# Substitutions in a nanobody against a Nitrospira DUF4325 protein

The target was a DUF4325 domain-containing protein from Nitrospira.

Target sequence: MGNVTGDSPQPEFDLECHGDSVRIRLLRPDFIARSEARRLLANLENVREIIVDFRDVRSVGQGFADEVFRVFTTRHPGIVIHPEHASPPVLAMIKHVRPATPPE

Starting nanobody (VHH), numbered sequentially along the chain: QVQLVESGGGLVQPGGSLRLSCAASGFALRSASASWVRQAPGEGFEWVSSIGRAGDTHDGDSAKGRFTTSRDDAKNTLYLQMSNLQPEDTGVYYCATAQVNPGGDINISWGQGTQVTVSS

Predicted complex (target, then binder):
Amino acid sequence: MGNVTGDSPQPEFDLECHGDSVRIRLLRPDFIARSEARRLLANLENVREIIVDFRDVRSVGQGFADEVFRVFTTRHPGIVIHPEHASPPVLAMIKHVRPATPPE
Amino acid sequence: QVQLVESGGGLVQPGGSLRLSCAASGFALRSASASWVRQAPGEGFEWVSSIGRAGDTHDGDSAKGRFTTSRDDAKNTLYLQMSNLQPEDTGVYYCATAQVNPGGDINISWGQGTQVTVSS
């Protein structure tokens, strides 16, 4: 018997690896929960660079963005995460969850 | 100091063309992903198109194959070539960038915008 993820689900994301770099293409219009962020970041602790491609994403929730752009990066300071193709609502949420850093 | 300055807007008749520029300073535009975003009067922001660090582009539905985004790394400038403009394309056009600083912080910047008016 199949399950929701095993039979014919649309995948949440697609990964493309290039050496120390991974590109994650998000394939759903919304990403809300921290659990969604943990799934796409699972097993990526050994890369140096992660590109998150938001071209198909309409919006993200605060928990998702916080987990990707604050929590994960704090836990893995040697890993750089680049958002690409992000819409205005997604850019606004990324800016919202980043800690305020004084200029200098 | 990071700065984005748009230019090239103006008044144009339906069917016309404009080329917008977004001059970046304080960082290398090649190192950032960049987007064109527009806002019509009384409306929210609408994504027009974007370009990744590798030069790959993706257009929003409203561009309908009429707009072309490009980047000139030597001039540190992003371009939006618009053709077959229609009154519904009227609005303020902004460039926005997401750039990762040394140390991993993400800097999100917006320009001040350039007005495009399509009117007969």

All structures and outcomes described here were computed, and none was measured in an experiment.

## 1. D56E and H58Y

The first candidate combined D56E and H58Y in CDR2 and was predicted to bind worse than the starting design, which remained the lead. Binder Asp56 had formed salt bridges with target Arg23 and Arg55 and a hydrogen bond with target His85. The longer Glu56 lost the Arg55 bridge. Tyr58 lay against target Arg55, as His58 had, and also reached His85. The added packing apparently did not make up for the lost ion pair.

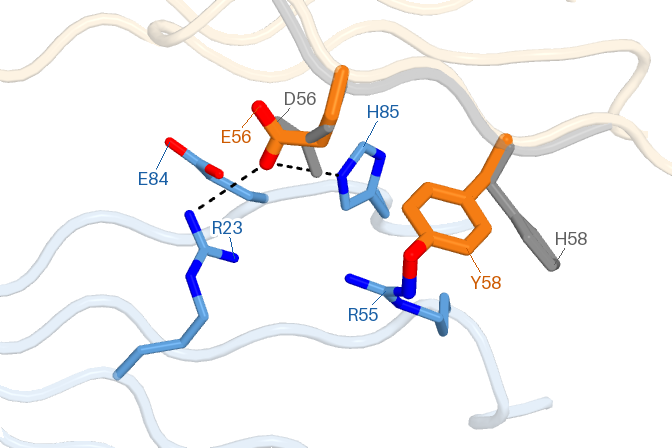
D56E and H58Y beside target Arg23, Arg55, Glu84 and His85, with old side chains in gray, new ones in orange and target residues in blue. The close-ups each come from a single predicted structure, whose polar contacts are dashed; the text goes by what most predictions agree on, which may be fewer bonds.

## 2. G52N, H58D and D105S

Together, G52N, H58D and D105S gave a large predicted loss and were discarded. The candidate could not be placed reliably on the target, so only the earlier contacts offered clues. Binder Gly52 had grazed target Glu84 and His85, where a side chain may not fit, and Asp58 removed the ring that had rested on target Arg55. Binder Asp105 had made no lasting contact.

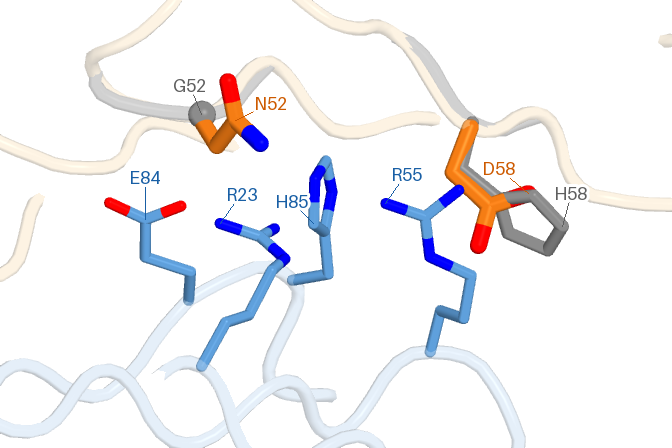
H58D and G52N superimposed on the earlier pose, near target Arg23, Arg55, Glu84 and His85.

## 3. S35G, R53K and A96L

The substitutions S35G, R53K and A96L were predicted to weaken binding greatly and were not kept. No dependable complex emerged. Binder Arg53 had paired with target Glu49 and Glu84 while lying against His82. Lysine retains the charge but lacks the broad guanidinium group that can span two carboxylates. Binder Ser35 and Ala96 had only brushed target Ala86 and Leu91, respectively, although either replacement could also have contributed.

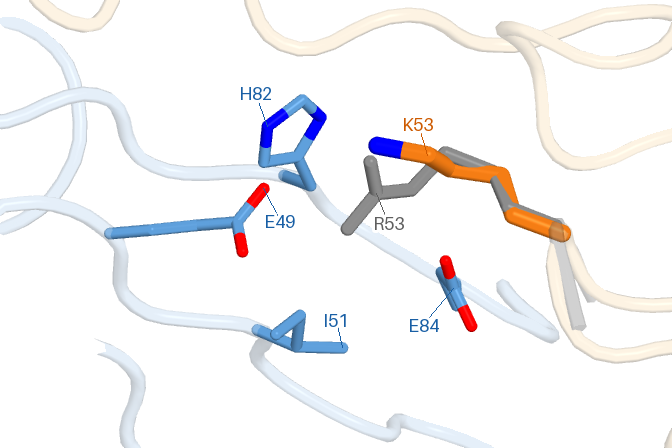
R53K overlaid on the earlier pose, with target Glu49, Ile51, His82 and Glu84.

## 4. A34S and N107D

A candidate carrying A34S and N107D was predicted to bind better and became the current lead. Neither position held a persistent target contact before or after. Elsewhere, framework Trp47 gained packing against target Pro88 while Trp110 lost it. These contacts did not explain the result, and neither substitution could be credited alone.

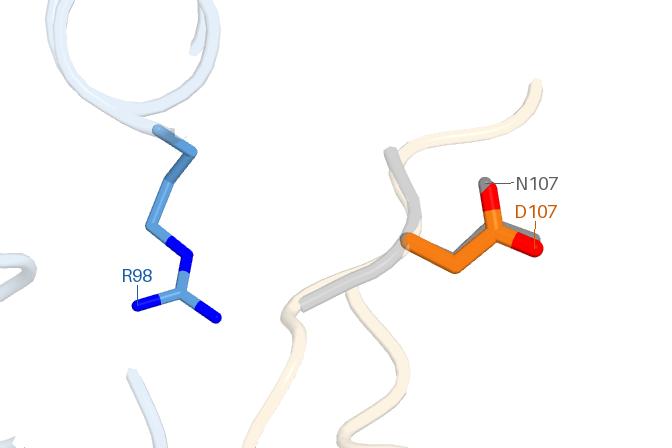
N107D shown with target Arg98.

## 5. S50K

On its own, S50K was expected to reduce affinity sharply, and the current lead stood. Binder Ser50 had nestled against target His85 and hydrogen-bonded to it, whereas the lysine candidate had no well-defined binding mode. A short hydroxyl side chain probably suited this confined site. Lysine would need much more room and would bring positive charge toward target Arg55.

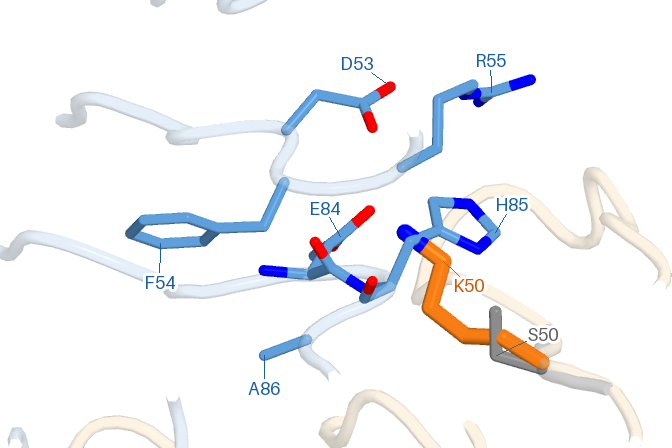
S50K placed on the earlier pose, among target Asp53, Phe54, Arg55, Glu84, His85 and Ala86.

## 6. S50V and I106E

Pairing S50V with I106E produced a large predicted loss, and both were dropped. The position of the nanobody became uncertain. Valine could not reproduce the hydrogen bond from the Ser50 hydroxyl to target His85. In CDR3, Ile106 had occupied a nonpolar patch formed by target Phe69, Pro83 and Ile94, where burying a carboxylate would probably be costly. Either change might have accounted for the outcome.

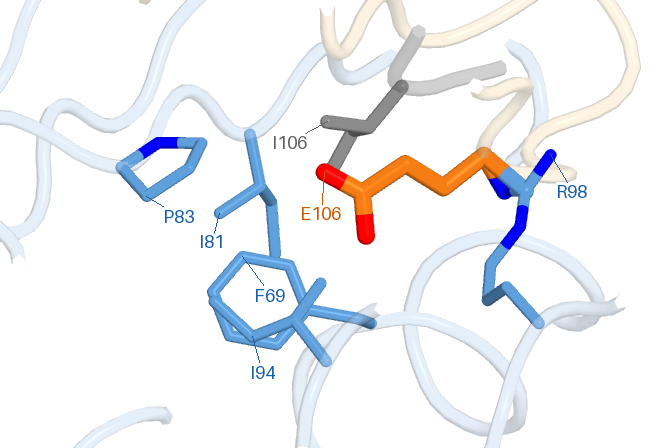
I106E with target Phe69, Ile81, Pro83, Ile94 and Arg98.

## 7. D56E

Tested alone, D56E was predicted to weaken binding, so aspartate stayed. Glu56 preserved the salt bridge to target Arg55 and moved clear of the like-charged Glu84, but it lost the hydrogen bond to His85. Binder Ser33 switched its hydrogen bond from the backbone of target His85 to that of Pro83, and binder Trp47 left target Pro88. As in candidate 1, glutamate gave up a polar partner, suggesting that charge had to be matched by suitable reach.

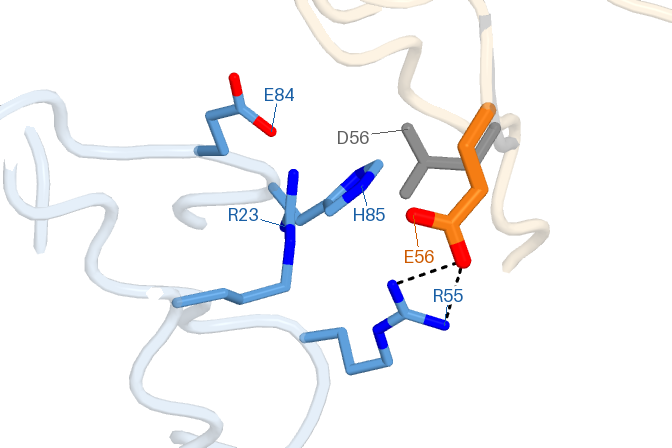
D56E beside target Arg23, Arg55, Glu84 and His85.

## 8. G104N

The CDR3 substitution G104N was expected to enhance affinity and joined A34S and N107D in the current lead. Gly104 had only skimmed target Arg98. Asn104 settled against target Thr73 and hydrogen-bonded to the backbone of Ile79 and Ile81. An amide can both donate and accept hydrogen bonds, which probably suited the exposed edge of this strand. Binder Arg53 also gained a hydrogen bond to target His82, and binder Trp110 returned to target Pro88.

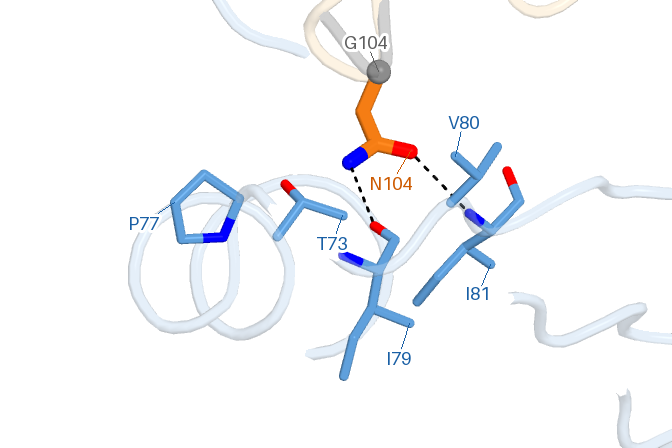
G104N with target Thr73, Pro77, Ile79, Val80 and Ile81.

## 9. N104G and D107N

With the reversions N104G and D107N, the nanobody was predicted to bind worse, and neither was adopted. Gly104 made a main-chain hydrogen bond to target Arg98 but surrendered the contacts with Thr73, Ile79 and Ile81. Binder position 107 had no stable partner in either form. Read alongside candidate 8, the result pointed to removal of the Asn104 amide as the likelier cause.

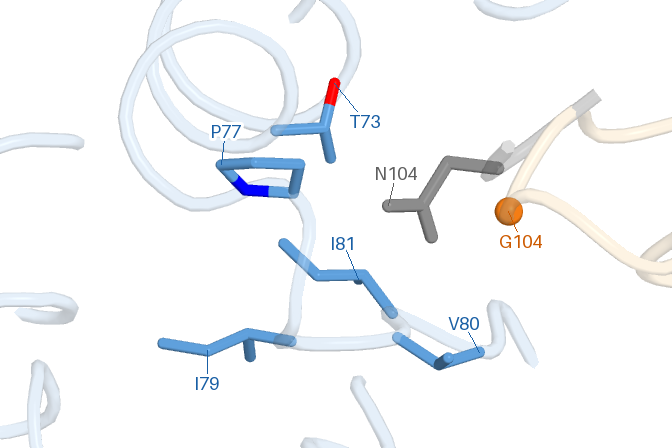
N104G with target Thr73, Pro77, Ile79, Val80 and Ile81.

## 10. N104F

N104F was expected to hurt binding severely, and asparagine was retained. Phe104 spread across target Pro77, Gly78, Ile79 and Val80, and its main chain bonded to target Arg98. The ring could not, however, replace the hydrogen bonds to the Ile79 and Ile81 backbone, and binder Ile108 lost contact with target Ile94. This site seemed to reward polar complementarity more than covered surface.

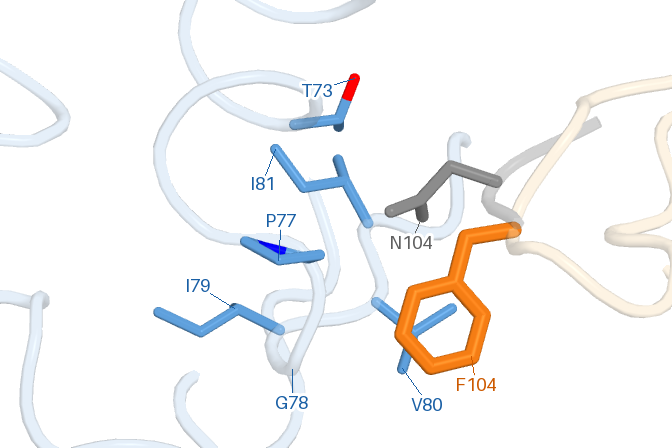
N104F alongside target Thr73 and the segment from Pro77 to Ile81.

## 11. I51T, R53K and D56Q

Combining I51T, R53K and D56Q led to a large predicted loss, leaving the current lead unchanged. No trustworthy arrangement of the partners was found. Gln56 removed the charge that had paired with target Arg55, while Lys53 altered the group bridging target Glu49 and Glu84. Binder Ile51 had been only marginally in contact with target His85. Disruption of the CDR2 salt bridges was a plausible cause, though the individual effects were not separated.

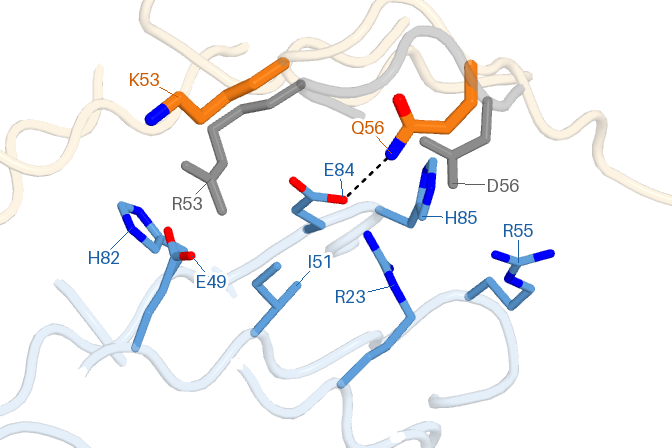
R53K and D56Q superimposed on the earlier pose, with target Arg23, Glu49, Arg55, His82, Glu84 and His85.

## 12. I51T, G52S and R53Q

The candidate bearing I51T, G52S and R53Q was predicted to bind far worse and was set aside. Its orientation on the target was unresolved. Neutral glutamine could not form the salt bridges that Arg53 had made with target Glu49 and Glu84. Serine at binder position 52, like asparagine earlier, may have crowded target Glu84 and His85, and Thr51 may have changed the support beneath the loop.

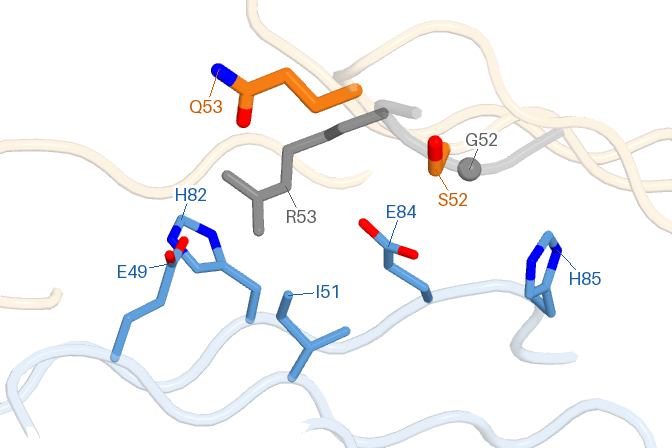
R53Q and G52S overlaid on the earlier pose, near target Glu49, Ile51, His82, Glu84 and His85.

## 13. S35Y and I51D

S35Y with I51D was expected to reduce affinity greatly, and the pair was rejected. Where Ser35 had scarcely reached target Ala86, Tyr35 hydrogen-bonded to the backbone of His85 and Ala86 and pressed against both residues and Leu91. Binder Asp51 remained peripheral. However, binder Ser33 and Arg53 lost hydrogen bonds to target His85 and His82, respectively, and binder Ile106 parted from target Ile94. The tyrosine may have displaced its neighbors, or the aspartate may have disturbed a position that usually faces the nanobody core.

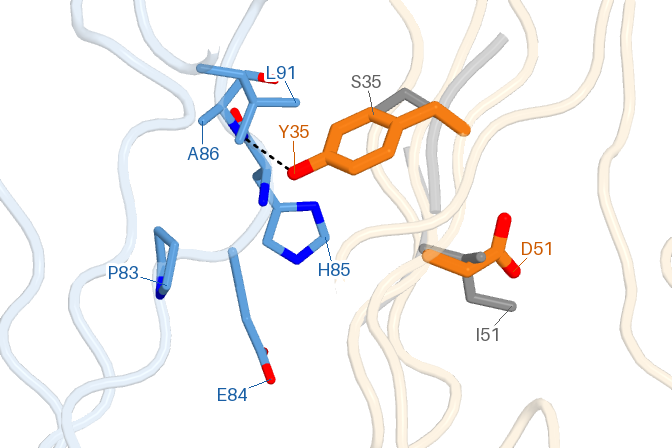
S35Y and I51D with target Pro83, Glu84, His85, Ala86 and Leu91.

## 14. A98V, N101S and G103Y

In CDR3, A98V, N101S and G103Y together brought a predicted gain, and all entered the current lead. Binder Val98 packed against target Pro83 and Leu91, which alanine had hardly reached. Ser101 and Tyr103 acquired only glancing contacts with target Val80 and Arg98, respectively.

Meanwhile, binder Ser33 moved its hydrogen bond from the target His85 backbone to that of Pro83, Arg53 lost its bond to target His82, and Ile106 withdrew from target Pro83. Better hydrophobic filling by valine was a reasonable explanation, but no candidate isolated it.

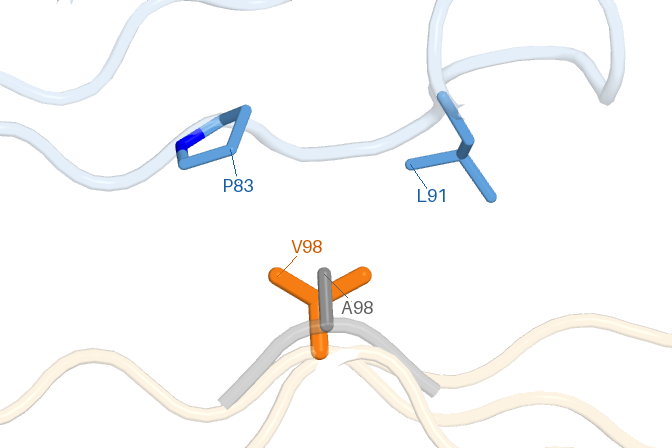
A98V beside target Pro83 and Leu91.

## 15. D56Y

D56Y was expected to hurt binding and was not carried forward. In the current lead, Asp56 formed salt bridges with target Arg23 and Arg55 and a hydrogen bond with His85. Tyr56 merely brushed Arg23 and His85. Binder Arg53 gained a main-chain hydrogen bond to target Glu84, and His58 gained packing against target His85, apparently without compensating. The favorable pairings of the aspartate thus seemed to outweigh its closeness to target Asp53 and Glu84.

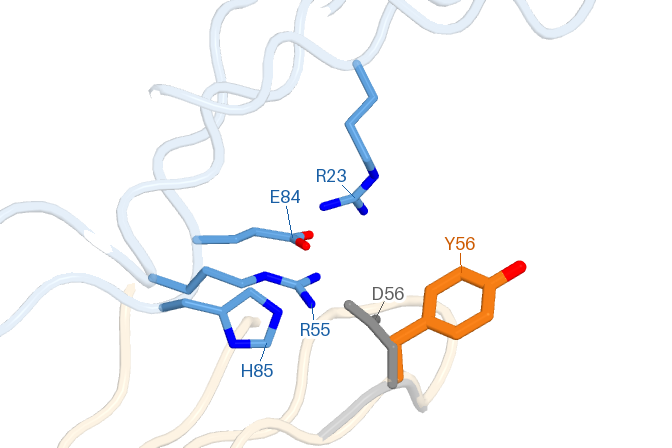
D56Y near target Arg23, Arg55, Glu84 and His85.

## 16. R53N and V100L

R53N and V100L were jointly predicted to weaken binding greatly, so the current lead was kept. The model offered no convincing placement for this candidate. Asparagine lacked both the length and the charge with which Arg53 had engaged target Glu49 and Glu84. Binder Val100 had rested against target Val80 and His82, where the larger leucine may also have fitted poorly.

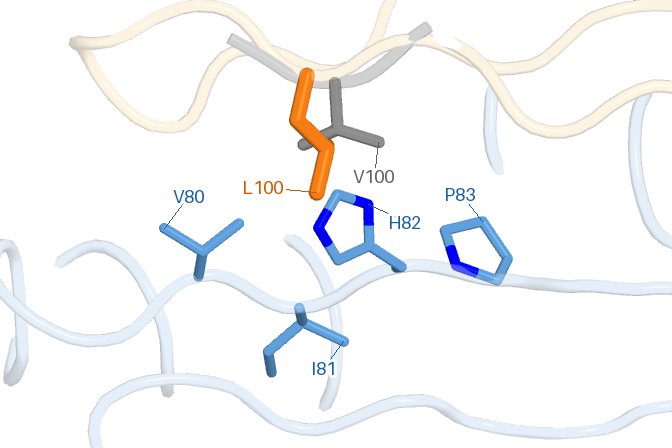
V100L with target Val80, Ile81, His82 and Pro83.

## The resulting design and the target's preferences

Candidate 14 was the best design overall and was predicted to bind far better than the starting nanobody. It carried A34S, A98V, N101S, G103Y, G104N and N107D, and its interface was modelled with confidence.

Final sequence: QVQLVESGGGLVQPGGSLRLSCAASGFALRSASSSWVRQAPGEGFEWVSSIGRAGDTHDGDSAKGRFTTSRDDAKNTLYLQMSNLQPEDTGVYYCATVQVSPYNDIDISWGQGTQVTVSS

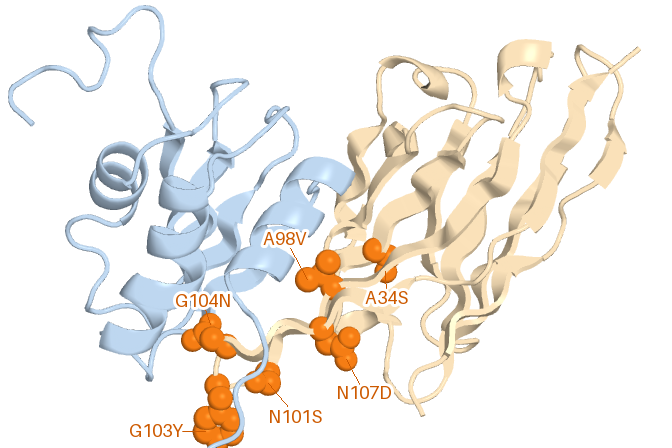
The whole final complex, with the target in pale blue, the binder in pale orange and side chains that differ from the start as orange spheres.

In CDR2, the predictions favored closely matched polar side chains: Arg53 for target Glu49 and Glu84, Asp56 for target Arg23, Arg55 and His85, and a small Ser50 for target His85. Single substitutions supported the choices at 50 and 56. Every candidate that replaced Gly52, Arg53 or His58 showed a predicted loss, but each carried other changes too.

In CDR3, the clearest preference was for asparagine at 104, bonding to the target backbone at Ile79 and Ile81. Nearby, binder Asp105 paired with target Arg98. Aliphatic residues supplied the packing, with Val98 against target Pro83 and Leu91, Val100 against Val80 and His82, Ile106 against Phe69 and Ile94, and Ile108 against Leu91. Framework Val37, Phe45, Trp47 and Trp110 surrounded target Pro88, while Ser33 of CDR1 bonded to the target Pro83 backbone.

The predictions argued against lysine at binder position 50, glutamate or tyrosine at 56, and glycine or phenylalanine at 104. Less directly, they disfavored acidic residues in place of binder Ile51 or Ile106. They favored keeping the salt bridges and backbone hydrogen bonds over exchanging them for a larger area of contact.